The binder covers a patch on an addiction module antitoxin from Bacillota, where helices bearing lysines, asparagines and aliphatic side chains lie beside a strand and the N-terminal loop. It is an antibody Fv, made of a heavy and a light variable domain. Every structure and outcome described here comes from computation, and none from measurement.

Target sequence: MKMKYRIEYEKSCVKYLKKLDKNTQIRIINAINQLPFGDIKRLQGSTEDYRLRVGQYRVIFSRYEEELLVKIIQISPRGQIYK

Starting design: VH: QVQLQESGPGLVKPSQTLSLTCSFSGFSLDDELYAEGWIRQPSGKGLEWLAHIYDDDDKLYNPSLKSRLTISKDTSKNQVSLKITSVTAADTAVYFCARFYLPYLYFDSWGQGTLVTVSS VL: DIQMTQSTSSLSASVGDRVTITCRASQSIGRSLNWYQQKPGKAVKLLIYWASNLQSGVPSRFSGSGSGTDYTLTISSLQQEDFATYFCQQRYVATPTFGQGTKLEIK

Computed backbone of the complex, before any changes:
């Protein structure tokens, strides 16, 4: 039996995605739907928070094992995160 | 419960404009997680996506038909409309309205469809 | 555009049969594929999303699999209500495209 996580988005993430061109939006959403698989790393000092890399974008998400839930917290371009 | 109901003219003469309306109940067109749009099916053929409209009035059209399509919405009436200009017999089809769920990229609710025939 | 091809337009089967319907994409679509069921006079119904995820309310006899360009929908034990037309649809790019459909008939 395959475990499947429900995905929820913070409203700011939906607003950010809508500003992107539609093909970039779809590429990021497709990568999010593969969670918890993908180019992920756990954030230092966190037990639930992770970073997913999608090309030049970073997606911050929280993973809740008991609820089988992934919550998308932040989406930003790589350069913006370092500022 | 979400329900979608298409309304169309049934019969349209060639060169005229085809107008379709979809009425939604149990759902607000202001929901940022959804887009609404139209898909058609000529008799005995596959499905052809036509257009989407989003909560912020952004629009996406099938590139092969874009010059003839106009999608719009009336949030106060909870309705989405499609116009197809300069119709020909090739536009004869069953027209479906459908709701697209952005987080999972699927059409989660469809109307039952309305037949539009283009004939002299 | 990404073209979706269902090589079989019509398929005959009996109640209780295991049925497999195939769909091929013109390029790799990374499992970004949905399956729908269409019956005459009824609203189209989503069955499978992201290649293998069963939509809520869909019977467990339906399953999806595949990757890259080749995808399948399987009905493990065909029921009377499963006679319908089945479409695949890619979601890899913003412009969705559908296969031409596979009609499943009683025989």
């Amino acid at each position: 039996m395959k475990m499947k996580y429900r995905i929820e988005y913070e409203k700011s993430c939906v607003k950010y995605l809508k500003k992107l061109d539609k093909n970039t939006q779809i590429r990021i959403i497709n990568a999010i739907n593969q969670l918890p698989f993908g180019d992920i790393k756990r954030l230092q000092g966190s037990t639930e928070d992770y970073r997913l890399r999608v090309g030049q974008y970073r997606v911050i998400f929280s993973r809740y094992e008991e609820e089988l839930l992934v919550k998308i917290i932040q989406i930003s371009p790589r350069g913006q995160i370092y500022k | 419960q979400v329900q979608l109901q298409e309304s169309g003219p049934g019969l349209v003469k060639p060169s005229q404009t085809l107008s379709l309306t979809c009425s939604f109940s149990g759902f607000s067109l202001d929901d940022e997680l959804y887009a609404e749009g139209w898909i058609r099916q000529p008799s005995g053929k596959g499905l052809e996506w036509l257009a989407h409209i989003y909560d912020d009035d952004d629009k996406l059209y099938n590139p092969s038909l874009k010059s003839r399509l106009t999608i719009s919405k009336d949030t106060s009436k909870n309705q989405v409309s499609l116009k197809i200009t300069s119709v020909t017999a090739a536009d004869t089809a069953v027209y479906f309205c459908a709701r697209f769920y952005l987080p999972y990229l699927y059409f989660d609710s469809w109307g039952q469809g309305t037949l539009v025939t283009v004939s002299s | 555009d990404i073209q979706m091809t269902q090589s079989t337009s019509s398929l005959s089967a009996s109640v209780g049969d295991r049925v497999t319907i195939t769909c091929r994409a013109s390029q790799s679509i990374g499992r970004s594929l949905n399956w729908y069921q269409q019956k005459p006079g009824k609203a189209v119904k989503l069955l499978i999303y992201w290649a293998s995820n069963l939509q809520s309310g869909v019977p467990s006899r339906f399953s999806g699999s595949g990757s890259g360009t080749d995808y399948t929908l399987t009905i493990s034990s065909l029921q009377q209500e499963d006679f319908a037309t089945y479409f695949c649809q890619q979601r890899y790019v913003a412009t969705p495209t559908f296969g031409q459909g596979t009609k499943l008939e009683i025989k």

Binder residues carry the prefix H: or L: for the heavy or light chain, and target residues carry none. Numbering is sequential along each chain and follows no antibody scheme.

The first trial changes D to Y at position H:58 in CDR-H2, where the aspartate forms a salt bridge with K22. The variant ranks lower than the starting design and is set aside. Its binding mode is uncertain, but tyrosine cannot offset a lysine's charge, which may matter when few other acidic groups lie nearby.

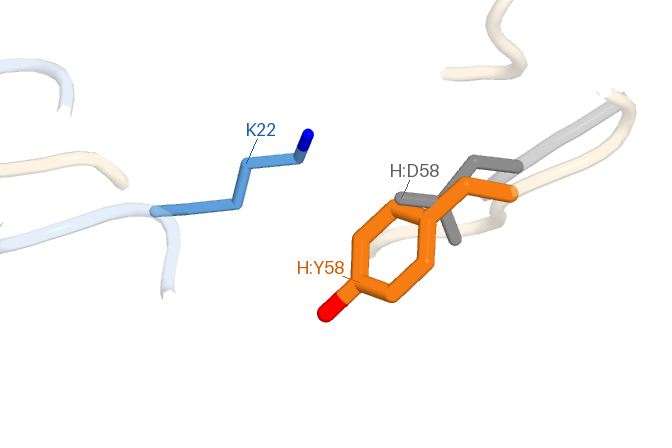
D to Y at position H:58 beside K22, with the old side chain in gray, the new one in orange and the target in blue. In every panel, a dashed line is a polar contact in that particular model; the text counts only contacts that most of the models share.

Trial 2 changes Y to R at position H:104 in CDR-H3. The tyrosine rests against I7 on the target's strand and hydrogen bonds to its backbone. Predicted affinity falls sharply, so the tyrosine stays. No reliable model of the complex emerges; a flexible, charged side chain is probably a poor substitute for a ring lying against isoleucine.

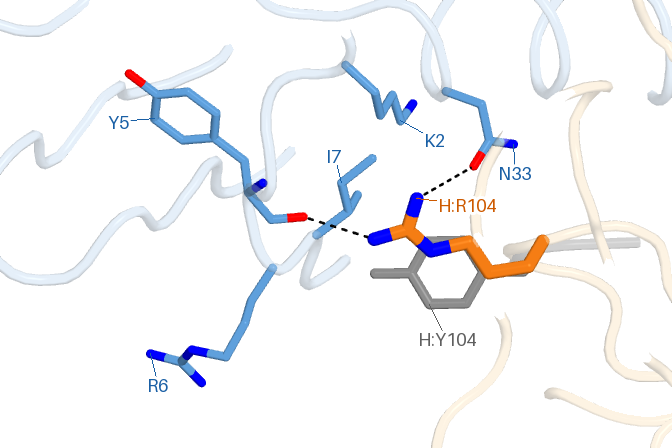
Y to R at position H:104, with K2, Y5, R6, I7 and N33.

In trial 3, the change is A to F at position L:94 in CDR-L3, where alanine touches K22 and makes a backbone hydrogen bond to N23. The calculation strongly disfavors it, and it is dropped. The new contacts cannot be assigned, though a large, rigid ring may be hard to fit where the backbone comes so near the target.

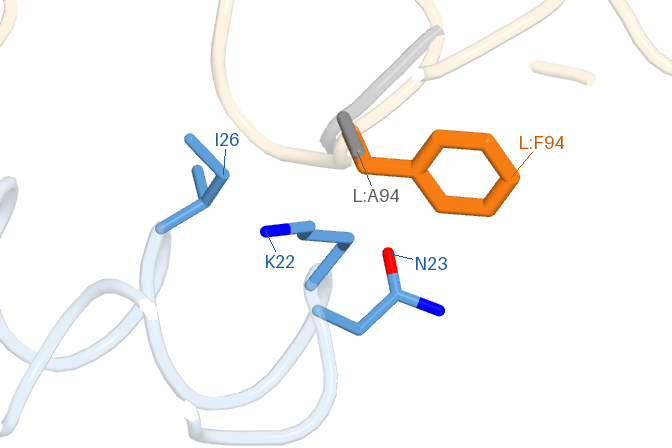
A to F at position L:94, near K22, N23 and I26.

Trial 4 changes L to T at position H:102, a CDR-H3 residue that only grazes Q25 and I29. The variant underperforms badly in silico, and the starting design stands. Such light contact does not explain so large a loss, and there is no dependable structure to consult. The leucine may help shape its loop.

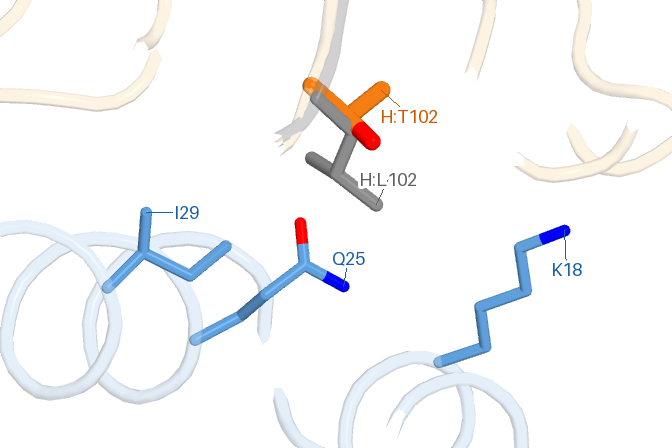
L to T at position H:102, overlaid on the earlier complex with K18, Q25 and I29.

Trial 5 changes Y to D at position H:54 in CDR-H2, whose ring lies against K22. Predicted affinity rises steeply, and this becomes the best design so far. The aspartate forms a salt bridge with K18, while L:R91 loses its side-chain hydrogen bond to N30. The likely reason for the gain is that a small acidic residue suits this lysine-rich surface better than a bulky ring does.

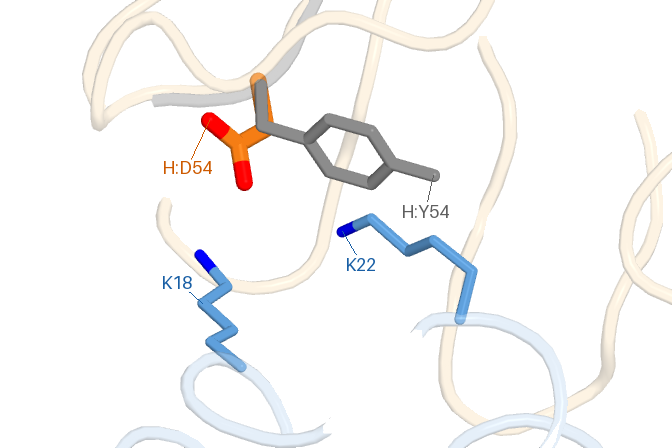
Y to D at position H:54, with K18 and K22.

Trial 6 combines L to D at position H:33 in CDR-H1 with L to R at position H:102. In the best design so far, these leucines rest on V14 and I29, respectively. The pair ranks far lower and is discarded. The binder cannot be placed with confidence. Each change puts a charge against a nonpolar side chain, so either or both could be responsible.

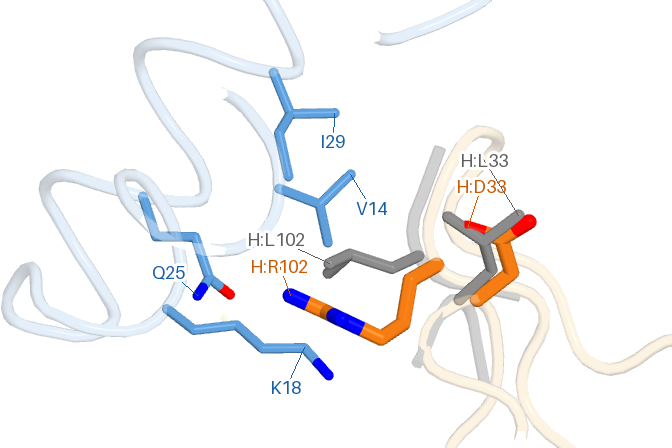
L to D at position H:33 and L to R at position H:102, overlaid on the earlier complex with V14, K18, Q25 and I29.

Trial 7 changes Y to A at position H:104, where the tyrosine hydrogen bonds to the backbone of I7. The variant is heavily disfavored by the calculation and is not kept. Although its interface is unresolved, alanine has neither the reach nor the hydroxyl for that bond, which suggests that the link to the strand matters.

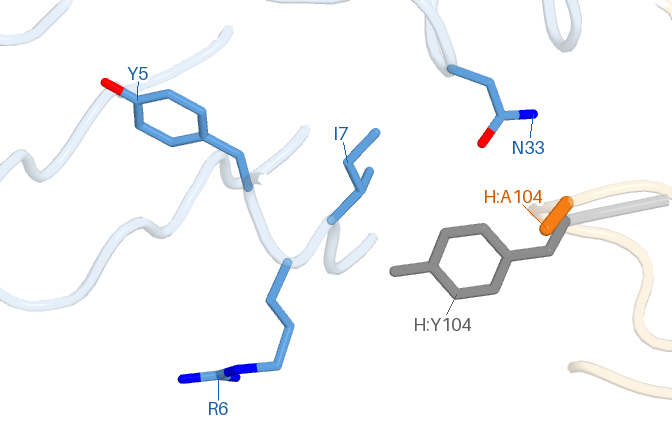
Y to A at position H:104, with Y5, R6, I7 and N33.

Trial 8 pairs L to I at position H:102 with S to N at position L:32 in CDR-L1. The leucine contacts I29, and the serine hydrogen bonds to N30. Predicted affinity falls a long way, and neither change is retained. No trustworthy arrangement of the chains results. Both changes are chemically mild, so exact shape may matter at one or both sites.

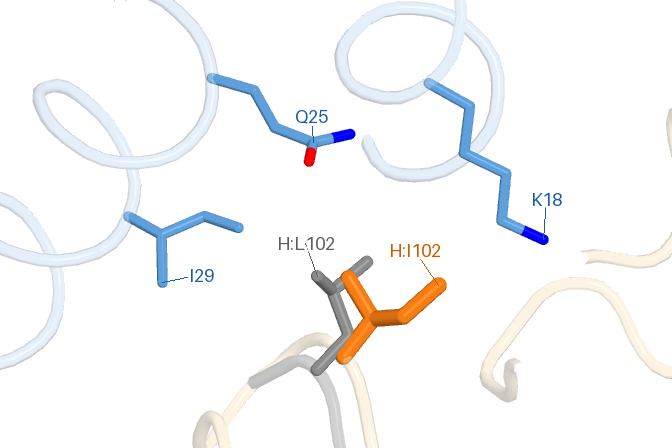
L to I at position H:102, near K18, Q25 and I29.

In trial 9, the change is Y to G at position L:92, a CDR-L3 residue in only glancing contact with I26 and N30. The design ranks much lower, so the tyrosine remains. The old contacts do not account for this, and the new ones are uncertain. Replacing a ring with glycine may loosen the loop.

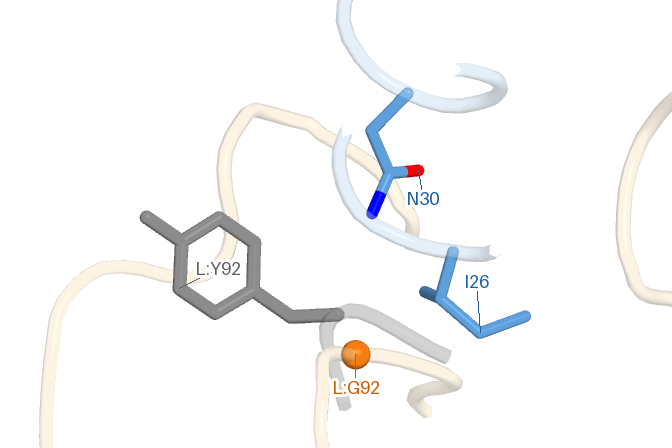
Y to G at position L:92, overlaid on the earlier complex with I26 and N30.

Trial 10 changes P to L at position H:103 in CDR-H3 and R to F at position L:91 in CDR-L3. The proline sits against Y9, and the two residues make backbone hydrogen bonds to N33 and N30, respectively. The variant underperforms in silico and is set aside. All those contacts persist, and the phenylalanine adds packing against N30, so the contacts leave the loss unexplained. One possibility is that proline usefully stiffens its loop.

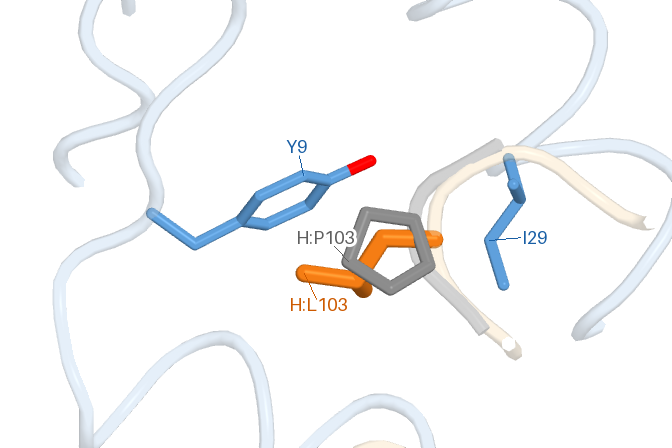
P to L at position H:103, with Y9 and I29.

Trial 11 joins D to Y at position H:58 with R to L at position L:91. The aspartate pairs with K22, and the arginine's backbone bonds to N30. Predicted affinity is about unchanged, and the best design so far stands. The tyrosine lies against K22, the leucine preserves the backbone bond, and L:W50 gains contact with K4. However, the bridge from H:D54 to K18 and the bond from L:A94 to N23 disappear. Gains and losses may cancel, and the contrast with trial 1 suggests that the cost of H:Y58 depends on its surroundings.

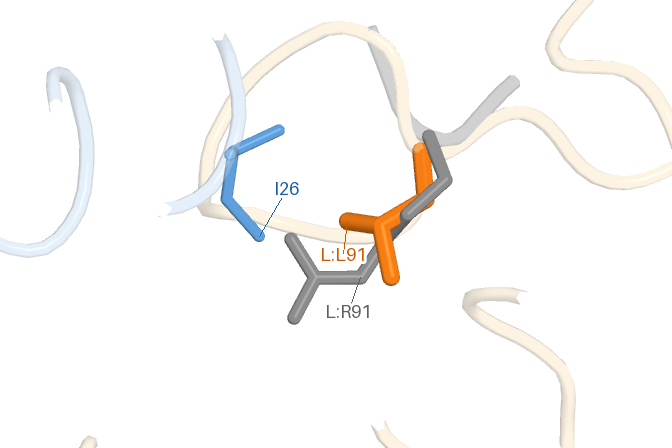
R to L at position L:91, beside I26.

Trial 12 changes S to K at position L:32 and A to S at position L:94. The original serine bonds to N30, while the alanine touches K22 and bonds through its backbone to N23. The calculation strongly disfavors the pair, which is dropped without yielding a credible complex. A long cation may fit poorly in the serine's place, but the effects of the two changes cannot be separated.

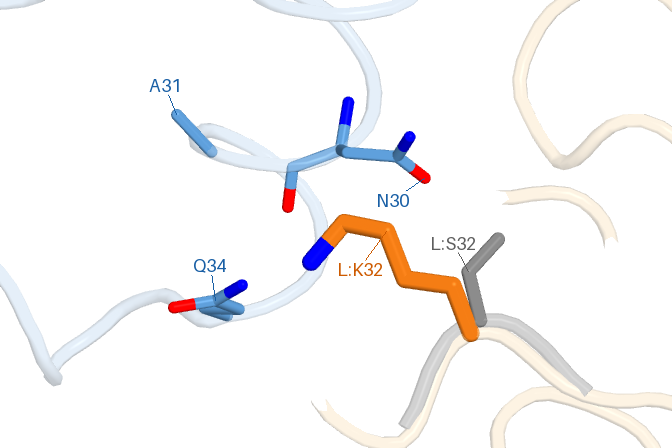
S to K at position L:32, overlaid on the earlier complex with N30, A31 and Q34.

Trial 13 changes D to Q at position H:54, where the aspartate bridges to K18. The variant ranks lower, and the aspartate is kept. Glutamine hydrogen bonds to K22 instead. The longer, neutral side chain apparently gains too little there to repay the lost charge pair.

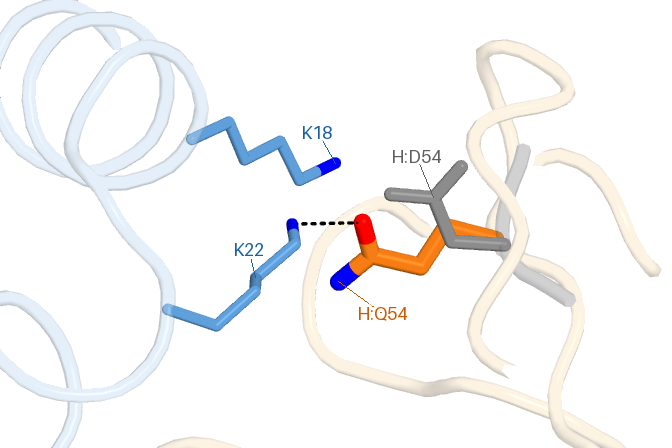
D to Q at position H:54, with K18 and K22.

In trial 14, the change is A to E at position H:35, a CDR-H1 residue with no consistent contact with the target. The variant outperforms the best design so far in silico and takes its place. The glutamate forms a salt bridge with K22, which H:D58 gives up. H:Y104 and L:W50 gain contact with K4, and H:L105 trades I26 for N30. Glutamate probably brings a negative charge to K22 from a better position, though the other shifts may contribute.

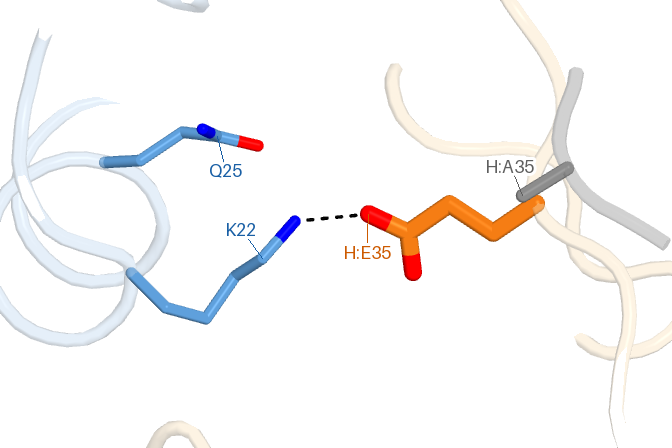
A to E at position H:35, with K22 and Q25.

Trial 15 changes A to I at position L:94, where alanine now rests against K22 and N23. The ranking holds roughly level, and alanine stays. Isoleucine touches the same residues. Together with trial 3, this suggests that the site accepts some aliphatic bulk without rewarding it, while an aromatic ring may be too much.

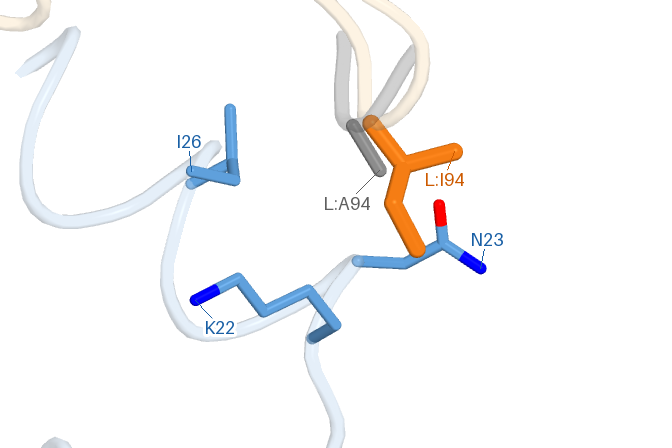
A to I at position L:94, near K22, N23 and I26.

Trial 16 combines D to N at position H:54 with R to Y at position L:31 in CDR-L1. The aspartate bridges to K18, and the arginine merely brushes M1 and K2. Predicted affinity rises, and both changes are carried forward. The asparagine hardly meets K18, but the tyrosine settles against M1, and H:Y104 and L:W50 gain contact with M3. H:L105 returns from N30 to I26, H:Y104 leaves K4, and L:G30 loses a backbone bond to Q34. Better packing at the N-terminus, with less positive charge near K2, may outweigh the lost bridge, although neither change is tested alone.

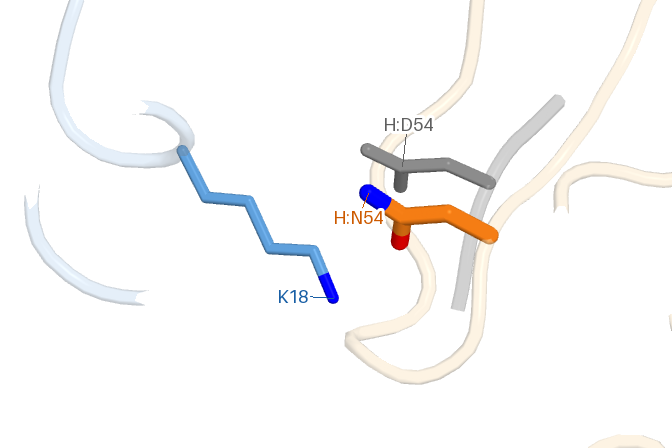
D to N at position H:54, beside K18.

Trial 17 changes L to I at position H:33 and N to Y at position L:53 in CDR-L2. The leucine touches V14, while the asparagine lies against K2 and M3 and bonds to the backbone of M3. The pair is disfavored by the calculation and is not adopted. Isoleucine still reaches V14, but the new tyrosine sits on K4 without the backbone bond. L:Y31 also loses M1, and H:Y104 and L:W50 lose M3. This points to a disturbed fit at the N-terminus, though a cost at H:33 cannot be excluded.

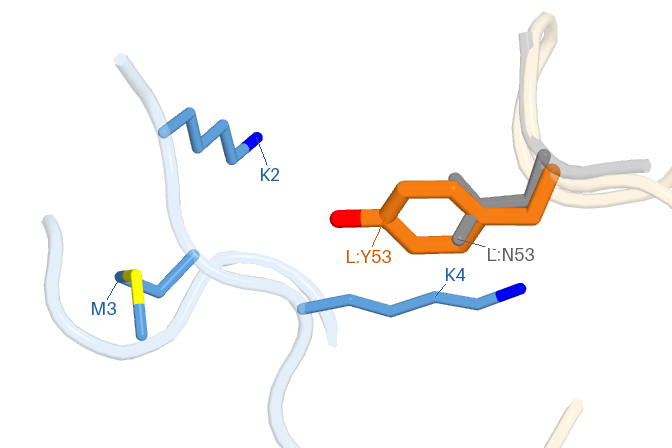
N to Y at position L:53, with K2, M3 and K4.

Trial 18 changes Y to R at position H:104, where the tyrosine now touches M3 and I7 and bonds to the backbone of I7. The variant ranks lower, so the tyrosine is retained. Arginine keeps the packing but hydrogen bonds instead to N33 and the backbone of Y5. H:L105 moves from I26 to N30, and L:S52 loses a backbone bond to K2. As in the other trials here, the ring and its bond to I7 seem hard to replace.

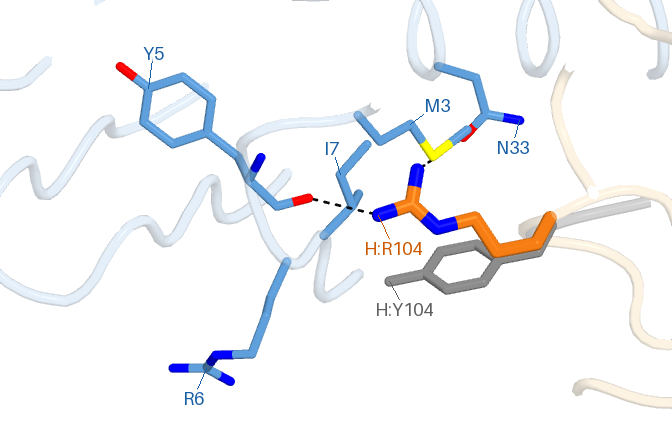
Y to R at position H:104, with M3, Y5, R6, I7 and N33.

The best design overall comes from trial 16. It carries A to E at position H:35, Y to N at position H:54 and R to Y at position L:31. It ranks far higher than the starting design, and its interface is predicted with confidence.

Final design: VH: QVQLQESGPGLVKPSQTLSLTCSFSGFSLDDELYEEGWIRQPSGKGLEWLAHINDDDDKLYNPSLKSRLTISKDTSKNQVSLKITSVTAADTAVYFCARFYLPYLYFDSWGQGTLVTVSS VL: DIQMTQSTSSLSASVGDRVTITCRASQSIGYSLNWYQQKPGKAVKLLIYWASNLQSGVPSRFSGSGSGTDYTLTISSLQQEDFATYFCQQRYVATPTFGQGTKLEIK

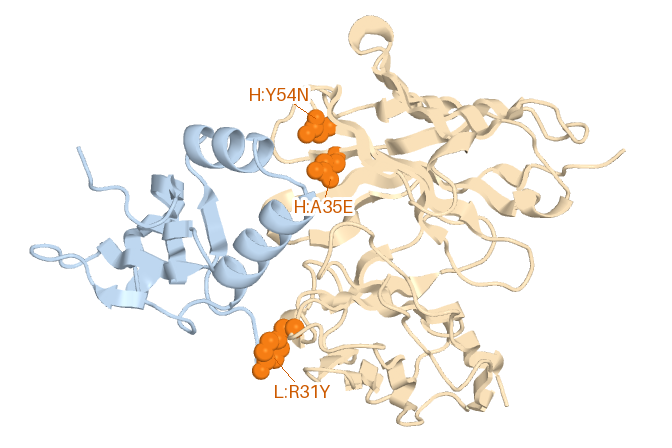
The whole final complex, with the target in pale blue, the binder in pale orange and the side chains that differ from the start as orange spheres.

Against this target, the predictions favor acidic side chains facing the helical lysines, with H:E35 at K22 and H:D55 at K18. At H:54, aspartate does better than tyrosine or glutamine, and the similarly small asparagine serves in the company of H:E35 and L:Y31. The nonpolar surface calls for nonpolar partners: H:L33 on V14, H:L102 on I29, H:L105 on I26 and I29, and H:P103 on Y9. Tyrosine is preferred at H:104, where it both packs against I7 and bonds to its backbone.

On the light chain, the favored design places small polar residues at L:32 and L:53 to bond with N30 and the backbone of M3, and aromatic rings at L:31 and L:50 against the N-terminal methionines. The support for these choices, as for H:33, H:55, H:103 and H:105, comes from paired changes or modelled contacts alone. The predictions argue against charges facing the aliphatic patch, phenylalanine at L:94 and glycine at L:92. They also discourage replacing H:Y104 or H:L102, the latter a reminder that a residue with little contact is not necessarily free to change.